The target is a DUF4404 family protein from Alphaproteobacteria, possibly a single domain of it: MDRIELLAAINLLAQRLDHQPDDLHEVHFKVKELLDELRATGMPLPDDLVEFEKKLDQRVEGEPE

The starting binder is an antibody Fv: VH: QVQLVQSGAEVKKPGASVKVSCKASGYTFSAYPVHWVRQAPGQGLEWMGYILAKFDMIKYNEKFKGKATMTSDTSASTAYMELSSLRSDDTAVYYCARSEFILSSLDYWGQGTTVTVSS VL: DIVMTQSPSTLSASVGDRVTITCKASQSIYLALAWYQQKPGKAPKLLISDASTLQSGVPSRFSGSGSGTEFTLTISSLQPDDFATYFCQQKFDKPLTFGQGTKLEIK

Computed backbone of the complex, before any changes:
Amino acid sequence: MDRIELLAAINLLAQRLDHQPDDLHEVHFKVKELLDELRATGMPLPDDLVEFEKKLDQRVEGEPE
Amino acid sequence: QVQLVQSGAEVKKPGASVKVSCKASGYTFSAYPVHWVRQAPGQGLEWMGYILAKFDMIKYNEKFKGKATMTSDTSASTAYMELSSLRSDDTAVYYCARSEFILSSLDYWGQGTTVTVSS
Amino acid sequence: DIVMTQSPSTLSASVGDRVTITCKASQSIYLALAWYQQKPGKAPKLLISDASTLQSGVPSRFSGSGSGTEFTLTISSLQPDDFATYFCQQKFDKPLTFGQGTKLEIK
Repeated sequence: MDRIELLAAINLLAQRLDHQPDDLHEVHFKVKELLDELRATGMPLPDDLVEFEKKLDQRVEGEPE
Repeated sequence: QVQLVQSGAEVKKPGASVKVSCKASGYTFSAYPVHWVRQAPGQGLEWMGYILAKFDMIKYNEKFKGKATMTSDTSASTAYMELSSLRSDDTAVYYCARSEFILSSLDYWGQGTTVTVSS
Repeated sequence: DIVMTQSPSTLSASVGDRVTITCKASQSIYLALAWYQQKPGKAPKLLISDASTLQSGVPSRFSGSGSGTEFTLTISSLQPDDFATYFCQQKFDKPLTFGQGTKLEIK
């Protein structure tokens, strides 16, 4: 999956969380997988995506399963 | 029918401040970044930063830190940009624009707000 | 900052002509390139995202190509509505930066 496809997939997951907040843990898991795929390409990971990951991690830590 | 409608033109004296608004409709405002882009008379486009309200993310172009302050009011579906300590070289048209996500293209633009700074 | 350099700065052409505008990035931006059209007194309009993806409602005479550091916008047969200024923009890293613009004028 190339960078454009990975970014689009992350965007759809973020929008899914807006409409389906109970999906937080599933969305979090999938976003982490896609970010790991981006890291594996060796391309620089923009700090915007690192911050987005951190914000999503904070939401998971604040939600009971 | 995504739409961004900006506040009207402003004429200011040097040293003043101005706050430009950008009201969104036709989509979930907080879920999409709102960018600010300026265009000085006869010149190209400069990206100033974005706000992504849903995730409490604000990113500035370093050039405009301390000059511009971006905020939002999600309940009013409105983004704001305040320019402080205005100088004549702050004279420009200021646009808001939406993107689908971080590092995405600017797919919808406001009509622009002309800010004129003159003595 | 990633510098985007457009050429030519001004292009004179006639209705029906095929025109090409080039945009070069100071480093690889992969496919992270957008093209905008701007008419005097109006906001820019997104034409192409991700180097080659045509936005909805944009006429098919517009196309984009390229990757890495060199990109082109092509208009296959100019129409009167196409005389405007065109900007490329990289969306690979902050600050997001635009090319200086190409003014397409009627000959």

The site is mostly helical. One stretch runs from R3 to L17, followed by the loop residue D18. Another takes in the loop residues M43 and P44 and a helical surface from D47 to R59. Both mix hydrophobic and charged side chains.

Binder residues are marked VH or VL, and unmarked residues belong to the target. Numbering is sequential along each chain, with no antibody scheme applied. Each step mutates the reference, the best design so far. All structures and outcomes here are computed, and none has been checked by experiment.

Q: With VH T28D + Y50A + F55L, does the binder become less sticky toward the target?

A: Yes, it is predicted to be far less sticky. In CDR-H2 of the starting design, VH Y50 lies against D48 and hydrogen-bonds to it, while VH F55 rests on the target's F52 and R59. VH T28, in CDR-H1, only grazes D18. The variant cannot be placed reliably, so its contacts are unknown. Removing two aromatic rings is a plausible cause, but no mutation can be singled out.

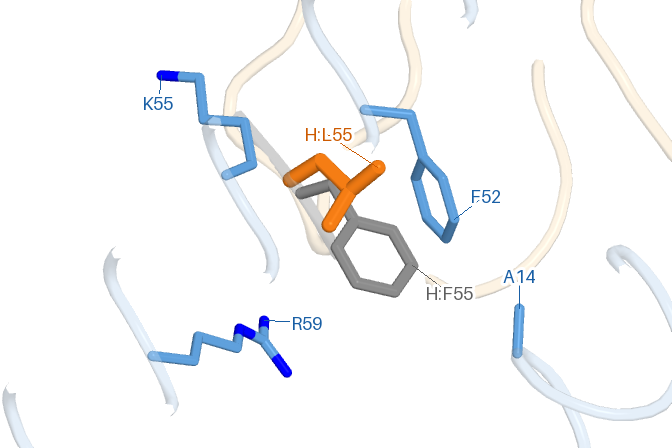
VH F55L, overlaid on the earlier pose near the target's A14, F52, K55 and R59, with the old side chain gray, the new one orange and target residues blue. Dashes in these pictures mark polar contacts in a single prediction; the text follows the consensus of the predictions, so the two can differ.

Q: Tighter or looser binding after VL Y30D?

A: Tighter, by prediction, and this becomes the reference. The CDR-L1 tyrosine leans on M43, whereas the aspartate lightly brushes R3. Elsewhere, VH L103 gains contact with L49. A negative charge near the arginine may explain the improvement, although no salt bridge appears.

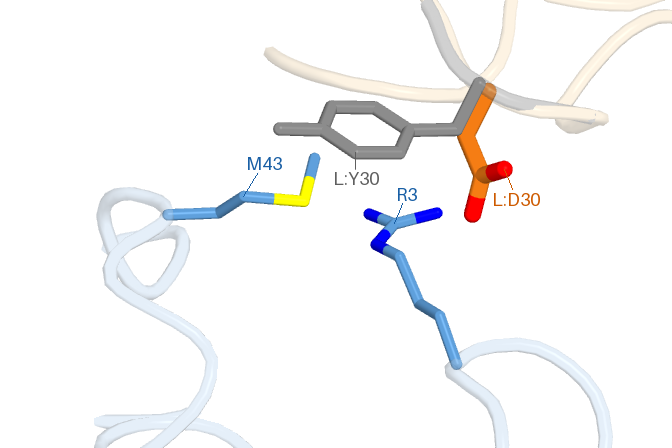
VL Y30D beside the target's R3 and M43.

Q: Could you check whether the VL L31I version is a better binder than the reference?

A: No, it is predicted to be a poorer one. Both isomers touch I4 from CDR-L1, but VH L103 loses its contact with L49. Isoleucine branches closer to the backbone and may fit differently, though the contacts give no clear explanation.

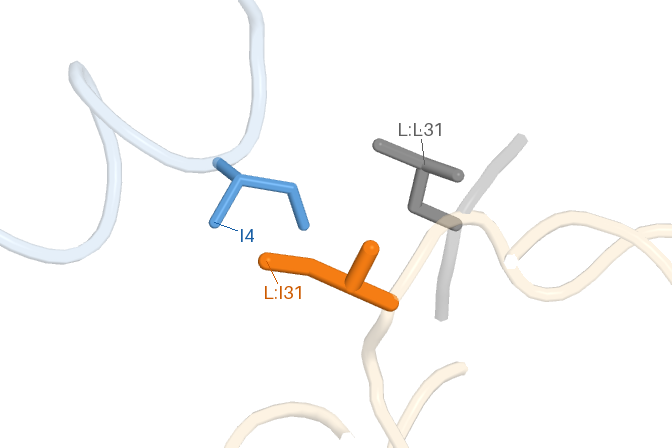
VL L31I next to the target's I4.

Q: Is VL L31A + F92Y harmful or helpful to the complex?

A: Neither; the computed effect is roughly neutral, and the reference stays. The small VL A31 hardly reaches I4. In CDR-L3, VL Y92 keeps the phenylalanine's packing and backbone hydrogen bond with R3 but gives up M43. VH L103 again leaves L49, so that loss need not bring a penalty.

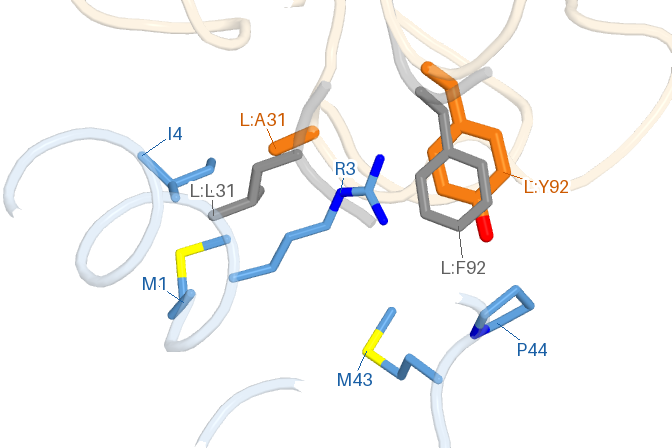
VL L31A + F92Y with the target's R3, I4, M43 and P44.

Q: Does VH E100Q + I102L make the binder less sticky?

A: No, it is modelled as stickier, and both CDR-H3 mutations are carried forward. VH E100 only skims N11, while the neutral glutamine hydrogen-bonds to Q15. VH L102 keeps the isoleucine's contacts with D48 and F52 and adds L49. Better polar pairing, fuller hydrophobic packing or both could be responsible.

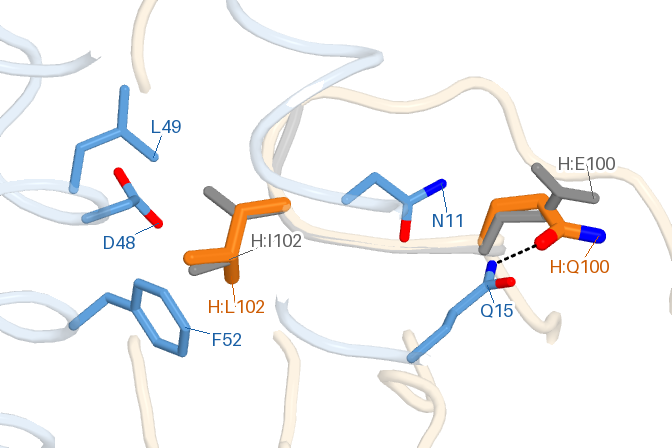
VH E100Q + I102L among the target's N11, Q15, D48, L49 and F52.

Q: Is binding tighter or looser after VL D50E?

A: Looser, in the prediction. Either acid touches I4 from CDR-L2, but contacts vanish elsewhere: VH M57 with D48, VH L103 with L7, and the salt bridge from VH K59 to D47. The extra methylene may nudge the whole interface.

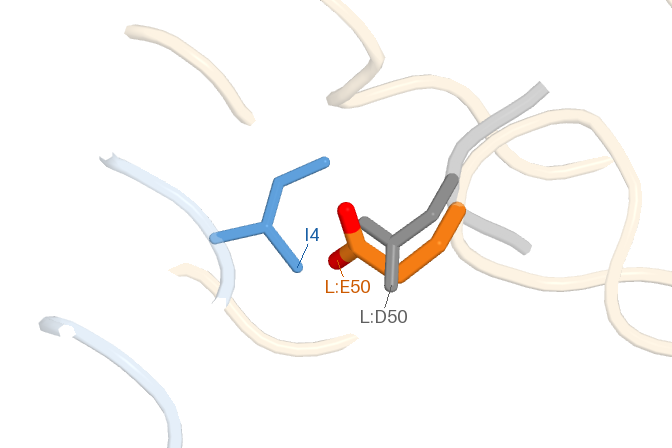
VL D50E beside the target's I4.

Q: Is the VH A31K version a better binder than the reference?

A: Yes, it is the better predicted binder and takes over as the reference. The CDR-H1 alanine scarcely meets D18, whereas lysine reaches H19 and forms a hydrogen bond. That longer polar reach seems to outweigh a new approach between two negative charges, VL D93 and the target's D47.

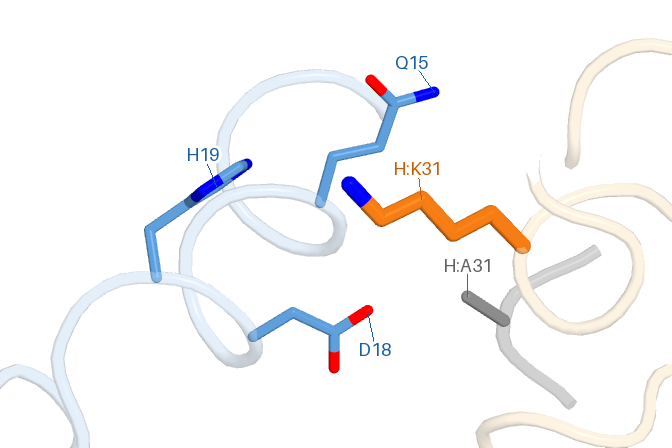
VH A31K near the target's Q15, D18 and H19.

Q: Does VH Q100E + VL L31V + VL F92Y harm or help the complex?

A: It is predicted to do great harm. VH Q100 now hydrogen-bonds to N11, and glutamate does so too. VL V31 still meets I4. VL Y92 holds R3 but loses M43 and P44, and VL D30 also leaves M43. Thinner packing on that loop or the added charge could matter, but the three mutations cannot be separated here.

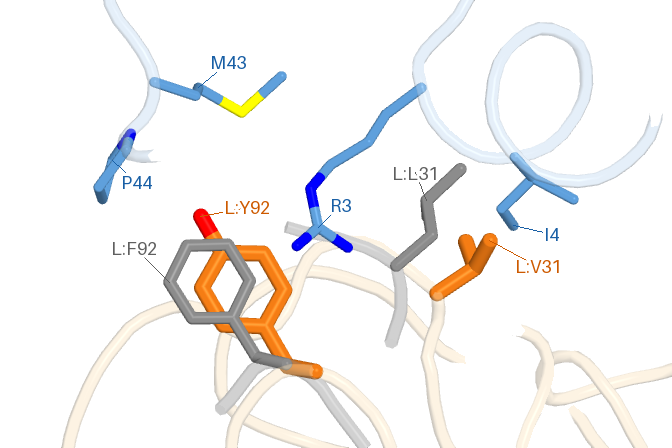
VL L31V + F92Y with the target's R3, I4, M43 and P44.

Q: With VL L31W, does the binder become less sticky?

A: Yes, far less sticky, as modelled. Leucine sits against I4, while the much larger tryptophan makes only glancing contact. VH Y50 also stops packing against D48. The indole probably fits this spot poorly and disturbs how the binder sits.

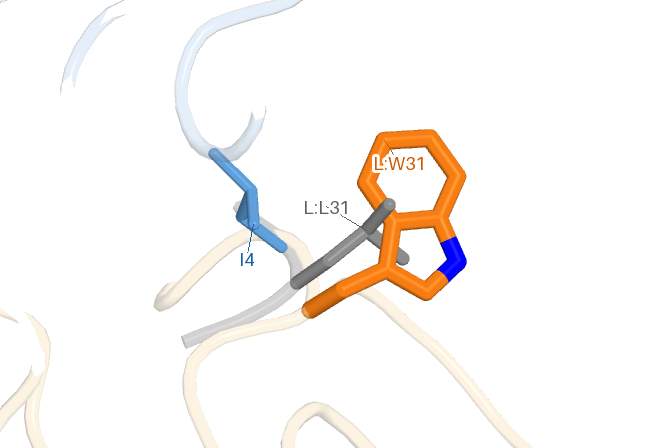
VL L31W next to the target's I4.

Q: Tighter or looser binding after VH K59R + VL A32Q + VL K94E?

A: Tighter, by prediction, and all three enter the reference. In CDR-H2, VH K59 only grazes D47, whereas arginine lies along D47 and D48 and forms a salt bridge with E51. In CDR-L1, VL A32 has no steady partner, but glutamine hydrogen-bonds to R3 and touches I4. In CDR-L3, VL K94E trades a salt bridge with D48 for a negative charge near D47 and D48. That looks unfavorable, and the gain can be credited only to the set.

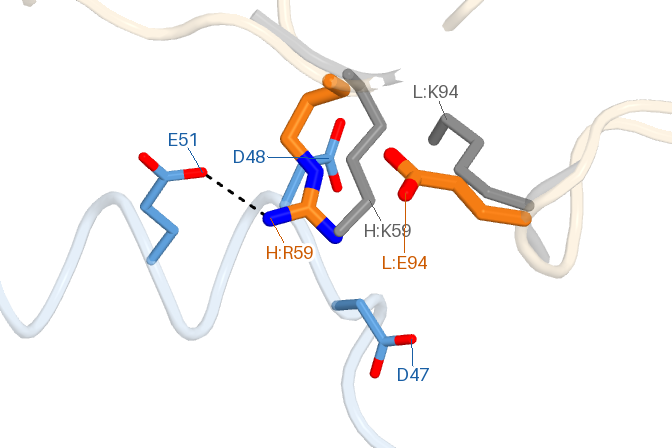
VH K59R + VL K94E facing the target's D47, D48 and E51.

Q: Could you tell me whether VH R59K + VL Q32E makes a better binder than the reference?

A: No, the computed binding is far poorer. VH K59 keeps the salt bridge with E51 but lacks arginine's packing along D47 and D48. VL E32 still touches I4 and turns the hydrogen bond with R3 into a salt bridge. The lost packing, or the cost of drawing a charge out of water, may outweigh that new pairing.

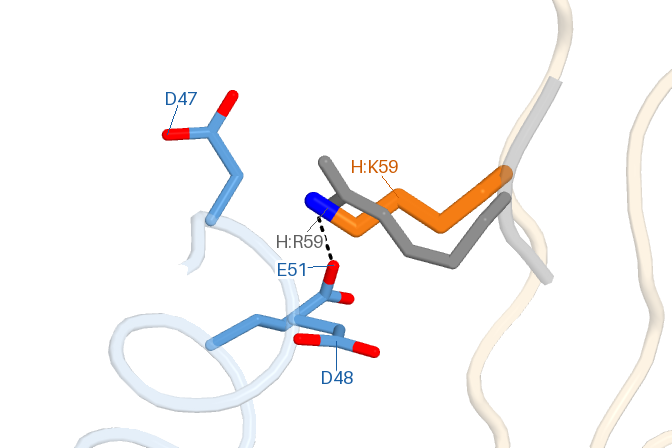
VH R59K with the target's D47, D48 and E51.

Q: Is VH Q100E on its own harmful or helpful?

A: Very harmful, according to the prediction. The hydrogen bond to N11 disappears, and glutamate merely brushes Q15. VH Y50 loses its hydrogen bond to D48, and VH R59 its salt bridge with E51. Every comparison at this position favors the design with glutamine, even when glutamate keeps the N11 bond, which suggests that the charge itself is unwelcome.

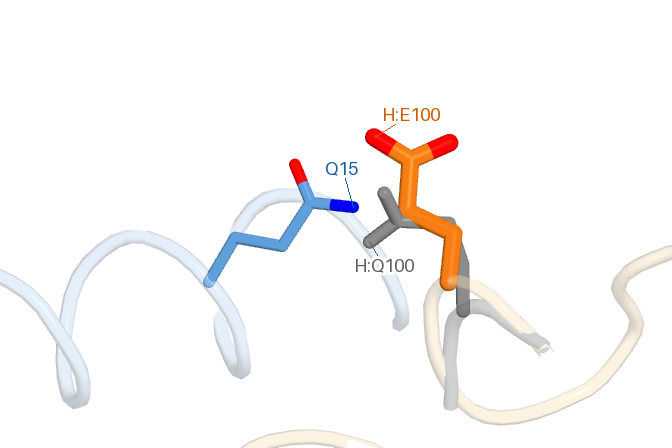
VH Q100E near the target's Q15, with the old binder overlaid on the new pose.

Q: Does the binder become less sticky with VH K54D + F55L?

A: Yes, it is expected to be much less sticky. In CDR-H2, VH K54 forms a salt bridge with D18 and hydrogen-bonds to the backbone of A14 and Q15, while VH F55 nestles against A14, L17 and F52. Neither replacement finds a lasting contact, and the binder shifts position. Aspartate may be repelled by D18, and leucine may fill the hydrophobic patch less well.

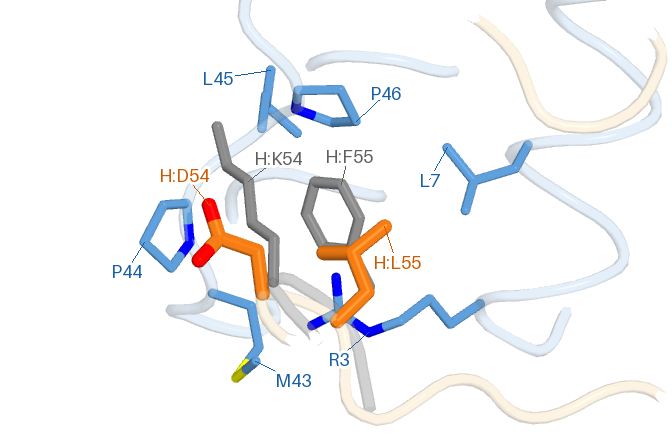
VH K54D + F55L, with the old binder overlaid on the new pose and the target's R3, L7 and M43 to P46 drawn.

Q: Does VL E94Y tighten or loosen binding?

A: It loosens the predicted binding. Tyrosine removes the negative charge near D47 and D48, and both touches and hydrogen-bonds to D48, so the local contacts do not explain the result. Farther away, contacts rearrange: VH F101 gains N11, for example, while VH K31 loses its packing against D18 and VH F55 leaves A14. The cost may lie in that readjustment.

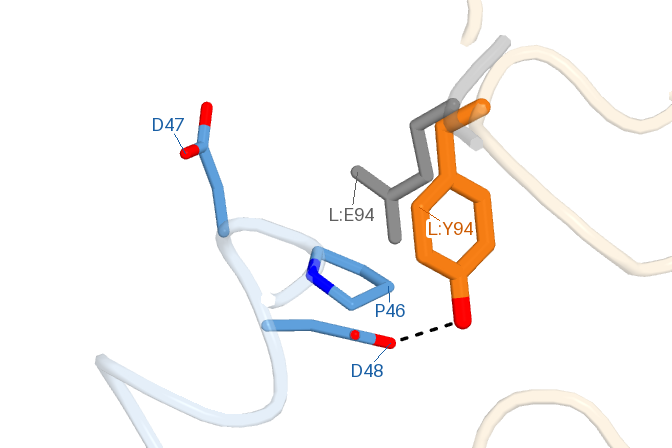
VL E94Y beside the target's P46, D47 and D48.

Q: Is the VH Y50F version a better binder than the reference?

A: No, it is predicted to be far poorer. Phenylalanine keeps the ring but lacks the hydroxyl that lets tyrosine hydrogen-bond to D48. No dependable placement emerges for the variant, so its contacts cannot be read. So large an effect from so small a change suggests that this bond anchors the interface.

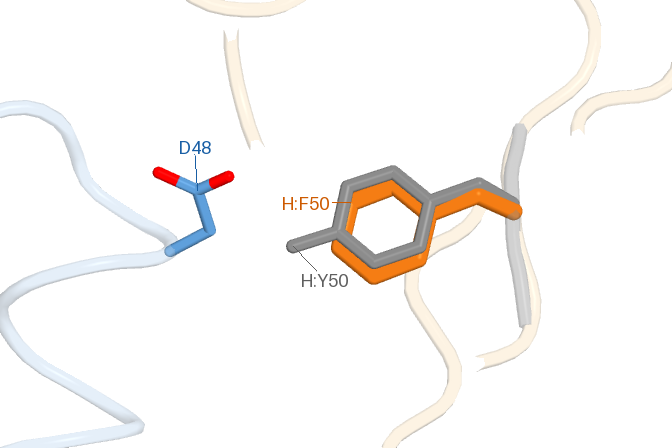
VH Y50F, overlaid on the earlier pose beside the target's D48.

Q: Is VL D30L + Q32E + E94K harmful or helpful to the complex?

A: Strongly harmful, as computed. VL D30 now touches both R3 and M43, and leucine keeps only M43. VL E32 forms a salt bridge with R3 in place of glutamine's hydrogen bond, and VL K94 replaces like-charge proximity with a bridge to D48. However, VH R59 loses E51, VH F101 loses A14 and VH L103 loses L7. Attractive local charge pairs may come at the expense of the wider fit.

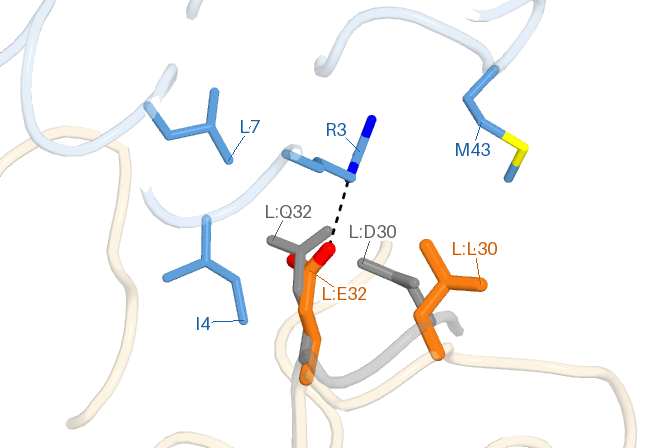
VL D30L + Q32E among the target's R3, I4, L7 and M43.

Q: With VH K54I, is the binder less sticky toward the target?

A: Yes, far less so in the prediction. Isoleucine still touches D18, but it can form neither lysine's salt bridge there nor its hydrogen bonds to the backbone of A14 and Q15. This single mutation points to the charged amino group, which suits both the acid and the exposed carbonyls at a helix end.

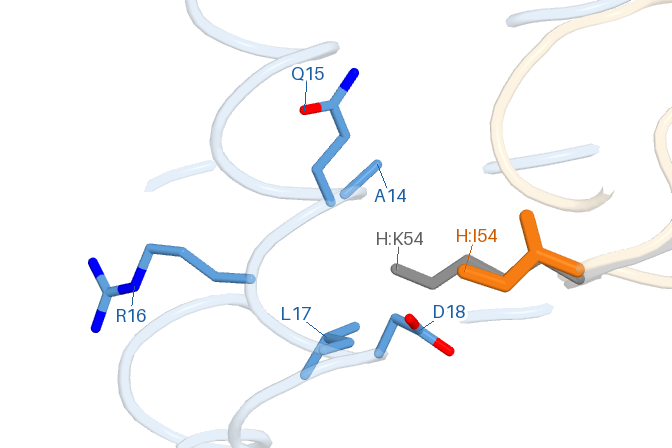
VH K54I alongside the target's A14 to D18.

Q: Tighter or looser binding after VH Y50E?

A: Much looser, as modelled. Tyrosine's packing and hydrogen bond with D48 give way to one carboxylate near another, and VH Q100 loses its bond to N11. Repulsion probably adds to the cost of removing the ring and its hydroxyl.

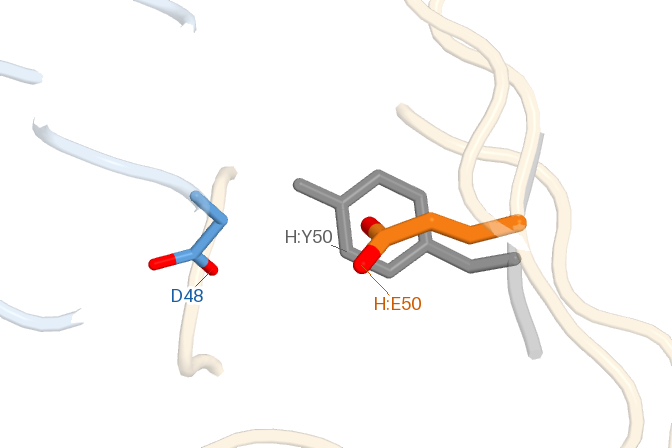
VH Y50E next to the target's D48.

The best design overall carries VH A31K + K59R + E100Q + I102L and VL Y30D + A32Q + K94E. Its interface is modelled with confidence, and it is predicted to bind far better than the start.

Its sequence is: VH: QVQLVQSGAEVKKPGASVKVSCKASGYTFSKYPVHWVRQAPGQGLEWMGYILAKFDMIRYNEKFKGKATMTSDTSASTAYMELSSLRSDDTAVYYCARSQFLLSSLDYWGQGTTVTVSS VL: DIVMTQSPSTLSASVGDRVTITCKASQSIDLQLAWYQQKPGKAPKLLISDASTLQSGVPSRFSGSGSGTEFTLTISSLQPDDFATYFCQQKFDEPLTFGQGTKLEIK

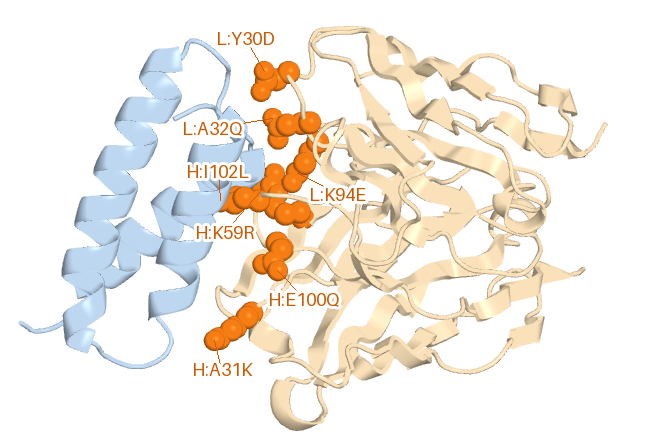
The whole final complex, with the target pale blue, the binder pale orange and side chains that differ from the start as orange spheres.

For this target, the predictions most clearly favor three polar anchors: tyrosine at VH 50 for D48, lysine at VH 54 for D18 and the nearby backbone, and neutral glutamine at VH 100 near N11. Lysine also helps at VH 31, where it pairs with D18 in the final model. Between these anchors, VH F55, VH M57, VH F101, VH L102 and VH L103 cover a hydrophobic surface that includes L7, I10, A14, L17, L49 and F52, although their individual contributions are not isolated.

Near R3 and I4, the predictions favor aspartate at VL 30 and VL 50, and leucine over isoleucine or tryptophan at VL 31. VH R59, VL Q32 and VL E94 are favored as a set. The changes to avoid are an acid at VH 50 or VH 100, loss of the VH Y50 hydroxyl or the VH K54 charge, and tyrosine at VL 94. An added salt bridge or hydrogen bond is best judged alongside the whole interface, since several variants gain one and are still predicted to bind less well.